An isoleucine on a strand of the target lay among several hydrophobic side chains of our starting nanobody, and it makes a good landmark. The target was a SnoaL-like domain-containing protein from Hymenobacter.

The target sequence: MNTPTALLAPVSPPSSDPLAQTARRVFQHLLLGFQTADLAAVLACFTEDATIEYPYAPQIGSATRLDGKPAIGQYLQHALQGMPTLIFSQLHFAHDVAQGIHWAEVHCEAPVPGTDRTYRQDYVMRFELRGEQIRHHREYWNQLAAREAFGGPEEARQLFTPTAPTL

The starting nanobody: QVQLQESGGGLVQAGGSLRLSCAASGSISRIDFMGWYRQAPGKLRELVAAIMSSDRIFYADSVKGRFTISRDNAKNTVYLQMNSLKAEDTAVYYCNAALQSGRRSVRYWGQGTQVTVSS

Predicted complex (target, then binder):
């Protein structure tokens, strides 16, 4: 079947391994779901018992682990409302098919709502499948980039705080 | 209420050009993002070109060098100049914008405009 082109196409060479091909296709669908703000499409990429881990999230006071699709759905619904426009590029894959572990690097840019700033991030993501769905997803990202976009300097934080007084 | 109005689609021969426009109207406090997606029958919707409030511009690799996005901030309008059109550019083209509405950034989609490239 035909797949999306351009932004979801990996920079990495094609793989002949069927498990790697499946992993790439599933991950590309995940990215497209985020890019179009289609929560249902994003959630369809996960098994019912899926987990997501954010190892660097505690550095900015966010949740480190989501267990099960309902928790993932609640979190992502909130996150997409705060930053619904994500543009991905420079998708690279690496596969350890013997262990069923897949890695992706991907660049992301998003406007910071209500400002002229752009959130820029280079993600490293590790995932494992069951069938054509993600069972485990671990996502590493630069917390300084997130803090500069959303949590610092103090003036930027005030712009994103609901009901914050105007200075 | 916010509306996106697309125009400029149509039938064109391969190698030809079209110019799409998308005007945003309604109660708009800020435009964080405006851009174009396309969807051919049986395929997933893909991002074609976009311009952010920071003036950062993005193009899909398949259209880079052939398509040019621009905007007129006074009219809240984005344009897509499509040159050297190919049969594979045949799709419905959708305007998309992320607009500040109160305290949220809300995504809006246009109705779509058909672009058909014939040989």
């Amino acid at each position: 079947m035909n797949t999306p082109t351009a932004l979801l196409a990996p920079v990495s060479p094609p793989s002949s391994d069927p498990l790697a091909q499946t992993a790439r296709r599933v991950f590309q669908h995940l990215l497209l779901g985020f890019q179009t703000a289609d929560l249902a499409a994003v959630l369809a990429c996960f098994t019912e018992d899926a987990t997501i881990e954010y190892p660097y999230a505690p550095q900015i006071g966010s949740a480190t682990r989501l267990d099960g699709k309902p928790a993932i759905g609640q979190y992502l619904q909130h996150a997409l409302q705060g930053m619904p426009t994500l543009i991905f590029s420079q998708l690279h894959f690496a596969h350890d098919v013997a262990q069923g572990i897949h890695w992706a690097e991907v660049h992301c840019e998003a406007p910071v709502p209500g400002t002229d700033r752009t959130y820029r991030q280079d993600y490293v993501m590790r995932f494992e499948l069951r069938g054509e769905q993600i069972r485990h997803h671990r996502e590493y990202w630069n917390q300084l980039a997130a803090r500069e976009a959303f949590g610092g300097p103090e003036e930027a934080r005030q712009l994103f705080t609901p009901t914050a007084p105007t200075l | 209420q916010v509306q996106l109005q697309e125009s400029g689609g149509g039938l064109v021969q391969a190698g030809g050009s079209l110019r799409l426009s998308c005007a945003a109207s309604g109660s708009i406090s800020r435009i964080d993002f405006m851009g174009w997606y396309r969807q051919a029958p049986g395929k997933l919707r893909e991002l074609v070109a976009a311009i952010m409030s920071s003036d950062r511009i993005f193009y899909a690799d398949s259209v880079k060098g052939r398509f040019t996005i621009s905007r007129d901030n006074a009219k809240n309008t984005v344009y897509l100049q499509m040159n050297s059109l190919k049969a594979e550019d045949t799709a419905v083209y959708y305007c998309n914008a992320a607009l500040q509405s109160g305290r949220r950034s809300v995504r809006y989609w246009g109705q779509g405009t058909q672009v058909t490239v014939s040989s």

Every structure here was predicted, and every effect on binding was computed from those models rather than measured. Numbering runs sequentially along each chain, with no antibody scheme applied.

Our landmark, target I87, met binder F33, L47, M52 and F58. Nearby lay the target's E109 to P111 strand and the loop through P113, while the nanobody's framework leaned on the helix carrying target L32, Q35 and T36.

## Trial 1: R107T

We began in CDR3 with R107T. The arginine hydrogen-bonded to the backbone of target Q35 and P84 and rested against A37.

The variant ranked far worse than the starting design, which remained the baseline. It could not be placed reliably on the target, probably because threonine was too short to bridge those stretches of backbone.

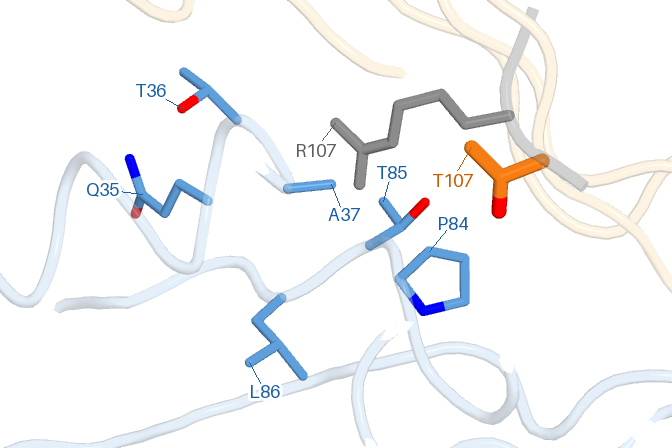
R107T near target Q35, A37 and P84, with the old side chain gray, the new one orange and the target's residues blue. Dashes in these pictures mark polar contacts in a single prediction; a bond that most other predictions lack is treated as absent in the text.

## Trial 2: M52F

M52F changed a CDR2 methionine that lay across target I87, E109, A110 and P111.

This ranked far worse and was dropped. No trustworthy complex emerged, so we can only suppose that a rigid ring fitted poorly with the rest of this particular design.

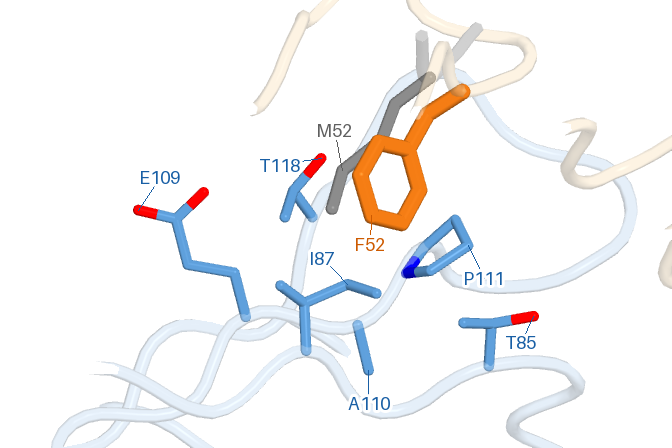
M52F beside target I87, E109 and P111.

## Trial 3: F58I and S105N

Next came a pair: F58I in CDR2, where phenylalanine touched target I87, and S105N in CDR3, where serine touched target P113.

Together they ranked better and became the baseline. Each new side chain kept its predecessor's partner. Binder R107 traded target A37 for T85, while binder Y37 lost its contact with target T36, and binder Q100 its hydrogen bond to target G114. These shifts offered no clear explanation, and neither change can be credited alone.

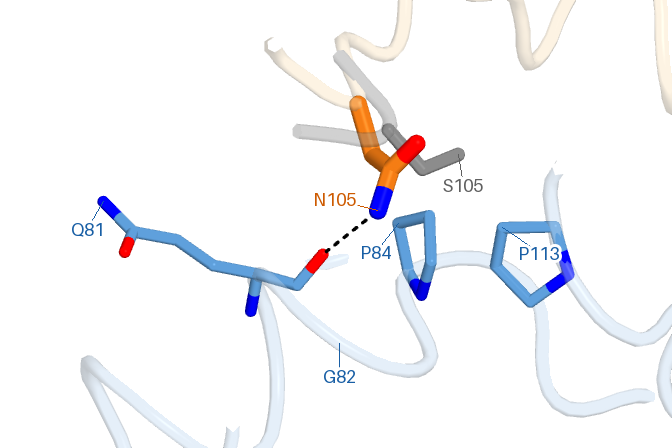
S105N with target Q81, P84 and P113.

## Trial 4: M52H

M52H replaced the CDR2 methionine, which now touched target E109 and P111.

Histidine ranked far worse, with no dependable fit, and methionine stayed. A polar ring may have been a poor partner for the hydrocarbon surface of the proline.

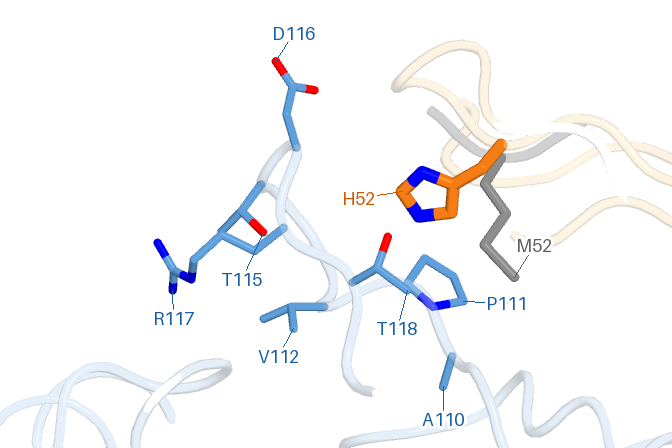
M52H, laid onto the baseline's pose, near target A110, P111 and T118.

## Trial 5: S53G and R107I

S53G removed a CDR2 serine that hydrogen-bonded to the backbone of target T115. Alongside it, R107I replaced the arginine that touched target T36 and T85 and hydrogen-bonded to T85 and the backbone of Q35 and P84.

The pair ranked far worse and was discarded, its position on the target uncertain. Losing the arginine's hydrogen bonds was a plausible cause, as in trial 1, though glycine may have contributed.

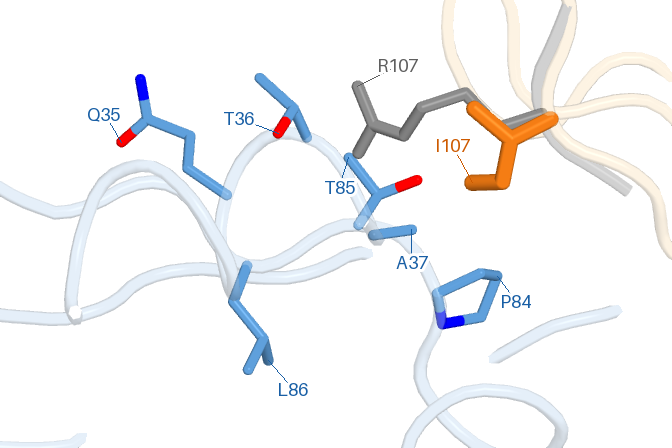
R107I, laid onto the baseline's pose, among target Q35, P84 and T85.

## Trial 6: I58P

With I58P, proline took over from the CDR2 isoleucine resting on target I87.

The result ranked far worse, leaving the baseline unchanged. No convincing complex formed in the model. Proline restricts the backbone and lacks an amide hydrogen, so it may have distorted this part of the nanobody.

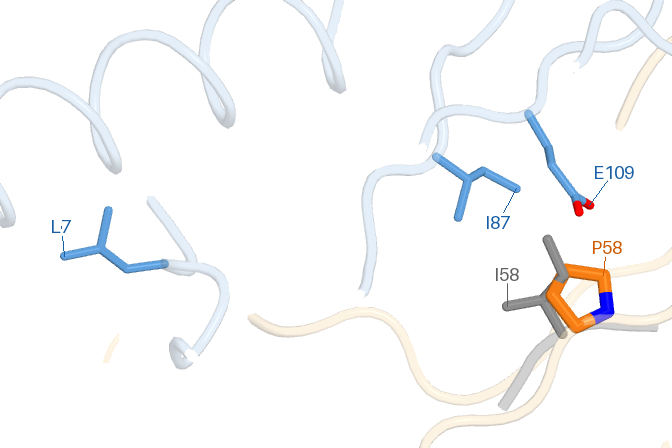
I58P near target L7, I87 and E109.

## Trial 7: M52F

Here M52F was made on the baseline carrying I58 and N105, whose methionine touched target E109 and P111.

This time it ranked better and was carried forward. The ring kept those partners and reached target I87, A110 and T118, while binder Y37 regained target T36. Notice that only F58I and S105N separated this variant from that of trial 2. Perhaps the smaller residue at 58 left room for a ring beside target I87, although those earlier changes were never tested apart.

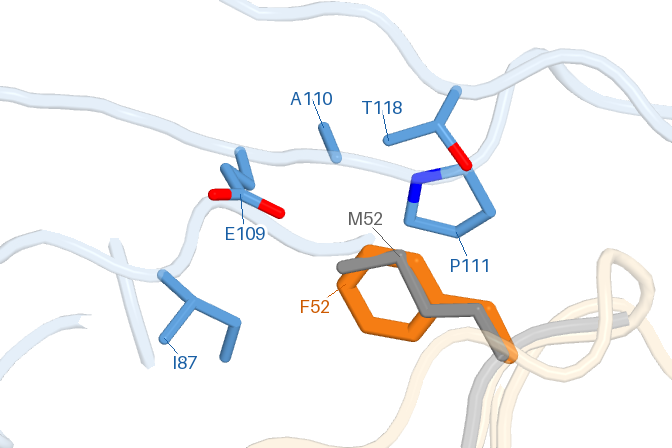
M52F with target I87, E109, A110, P111 and T118.

## Trial 8: F33Y and F52L

F33Y added a hydroxyl to the CDR1 ring lying on target T85 and I87. Its companion, F52L, replaced the ring covering target I87, E109 to P111, and T118.

This combination ranked far worse and was set aside, having found no reliable placement. The hydroxyl may have been awkward to bury, or leucine may have covered too little surface; the trial could not separate them.

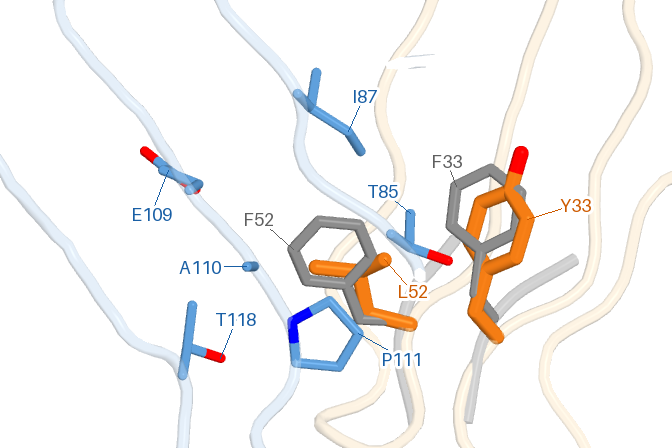
F52L and F33Y beside target T85, I87 and P111.

## Trial 9: F52S

F52S put serine in place of that same CDR2 ring, spread over target I87, P111 and their neighbors.

Serine ranked far worse, so phenylalanine remained. The modelled complex was uncertain, but a small polar group would likely have left this hydrophobic patch uncovered.

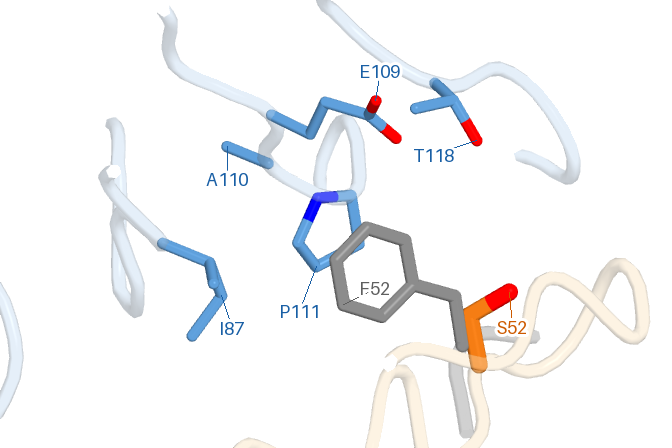
F52S, laid onto the baseline's pose, facing target I87, E109 and P111.

## Trial 10: N105L

Back in CDR3, N105L replaced an asparagine that by now rested on target P84.

The leucine variant ranked far worse and was not kept. It gave no firm contacts to inspect. Since the side chains are similar in size, the loss of the polar amide was a reasonable suspect.

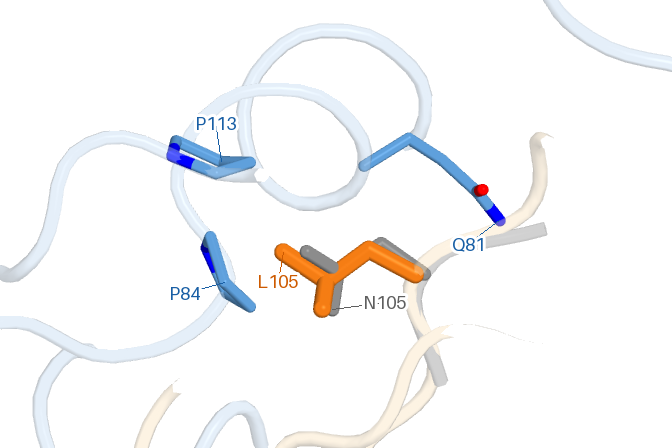
N105L, laid onto the baseline's pose, near target Q81, P84 and P113.

## Trial 11: D32R

D32R reversed a charge in CDR1. The aspartate touched target P111 and P113 and hydrogen-bonded to the backbone of G114.

The reversal ranked far worse and was dropped. The nanobody shifted, leaving R32 against target P113 alone, and binder R30 lost target G114 and T115. New contacts from binder L44 to target Q28 and binder R104 to target Q81 did not compensate. Arginine probably could not reproduce the aspartate's close fit to this loop.

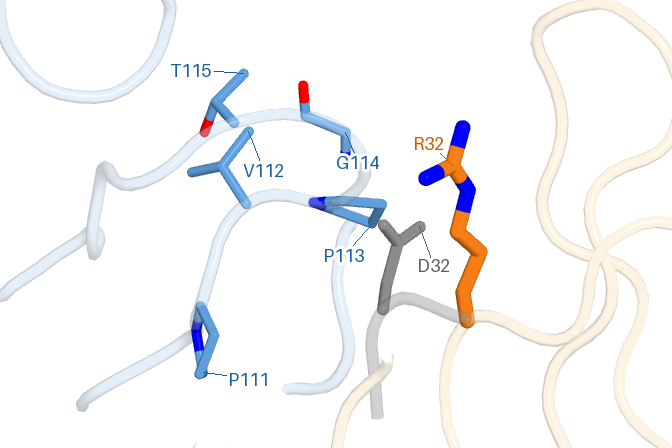
D32R beside target P111, P113 and G114.

## Trial 12: N105M

N105M offered a flexible methionine in place of the CDR3 asparagine on target P84.

It too ranked far worse, without a credible complex, and asparagine stayed. Taken with leucine, this suggested that the position favored polarity despite the neighboring proline.

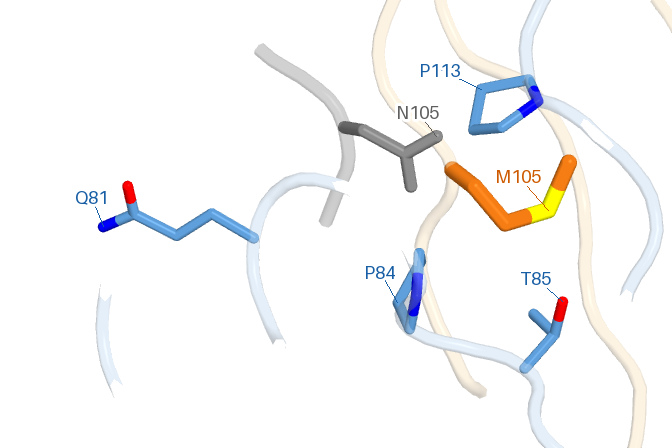
N105M with target Q81, P84 and T85.

## Trial 13: D32L

D32L swapped in leucine for the CDR1 aspartate that met target P111, P113 and G114.

Against the baseline, which held, leucine ranked far worse. Its placement was unresolved, perhaps because its side chain could not accept a hydrogen bond from the target's backbone.

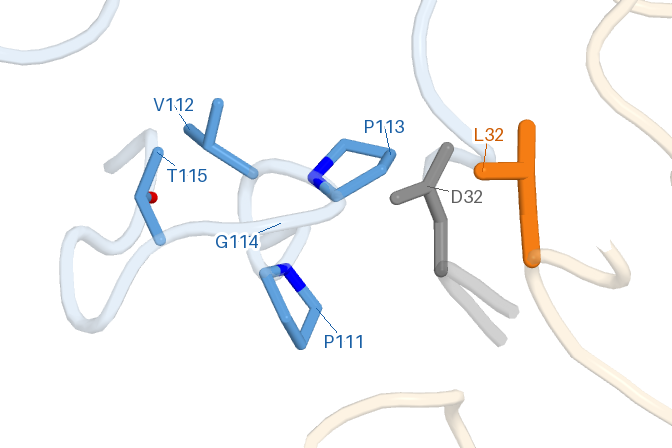
D32L near target P111, P113 and G114.

## Trial 14: D32Y and R104K

D32Y replaced that aspartate at target P111, P113 and G114, while R104K changed a CDR3 arginine that only grazed target Q81.

These changes ranked far worse, gave no settled arrangement, and were left behind. The other results at position 32 pointed toward tyrosine as the cause, but lysine was never tested alone.

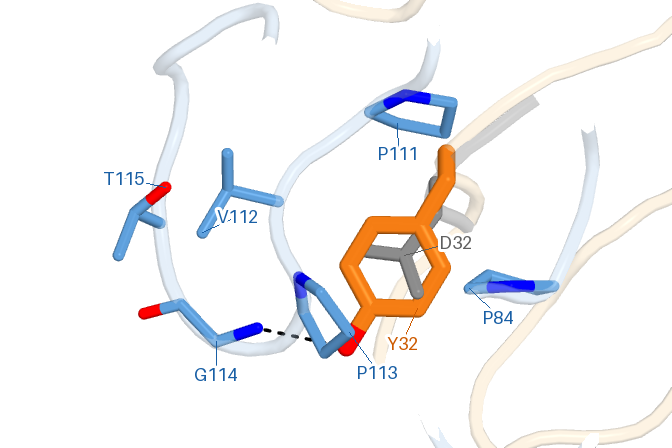
D32Y with target P84, P111, P113 and G114.

## Trial 15: Q100R

Q100R changed a CDR3 glutamine that just brushed target P113 and G114.

Arginine ranked better and was kept, though it made only glancing contact with P113. Binder L44 gained target Q28, while binder R30 lost target G114 and T115. The contacts did not explain the gain.

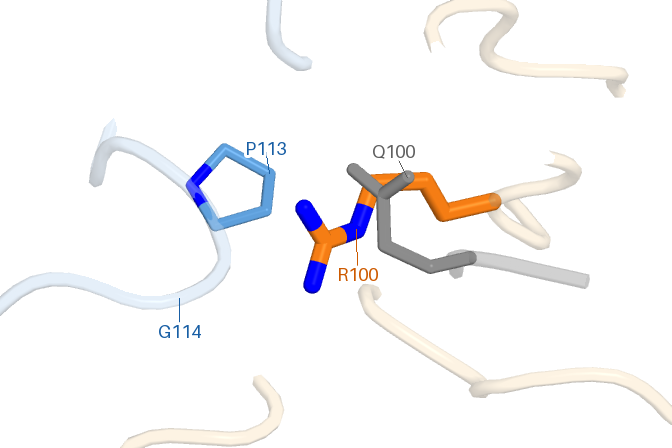
Q100R beside target P113 and G114.

## The design and its target

The best design carried M52F, F58I, Q100R and S105N. It ranked far better than the start, with a confidently predicted interface.

Its sequence: QVQLQESGGGLVQAGGSLRLSCAASGSISRIDFMGWYRQAPGKLRELVAAIFSSDRIIYADSVKGRFTISRDNAKNTVYLQMNSLKAEDTAVYYCNAALRSGRRNVRYWGQGTQVTVSS

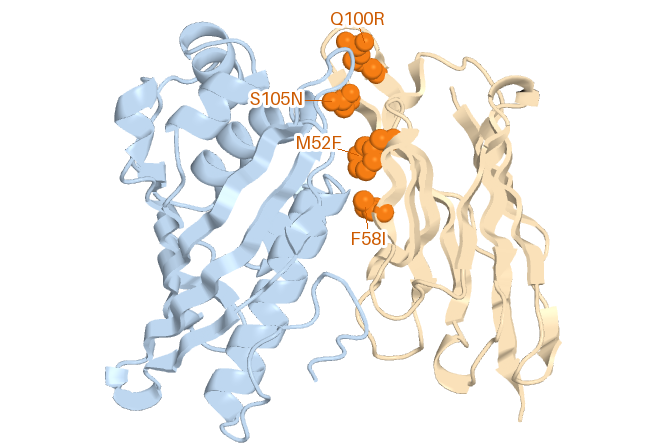
The whole final complex, with the target pale blue, the binder pale orange and the side chains that differ from the start as orange spheres.

So what did this target want? The predictions favored hydrophobic cover for target I87, supplied by binder L47, F52 and I58, with F33 next door on target T85. Phenylalanine at 52 also covered target P111, but was favored only once I58 and N105 were present.

Around that center, they favored particular polar side chains: aspartate at binder 32 against target P113, a long arginine at 107 reaching the backbone of target P84, and asparagine at 105, which in the final model hydrogen-bonded to the backbone of target Q81 through its own backbone, and also to that of M83. Binder Y37, L44 and W109 met the target's helix, and binder R56 formed a salt bridge with target E109, though none of these was varied.

The predictions argued against polar replacements at binder 52, proline at 58, hydrophobic residues at 105, larger residues at 32 and shorter ones at 107. They also favored giving a rejected change another chance once its neighbors had changed.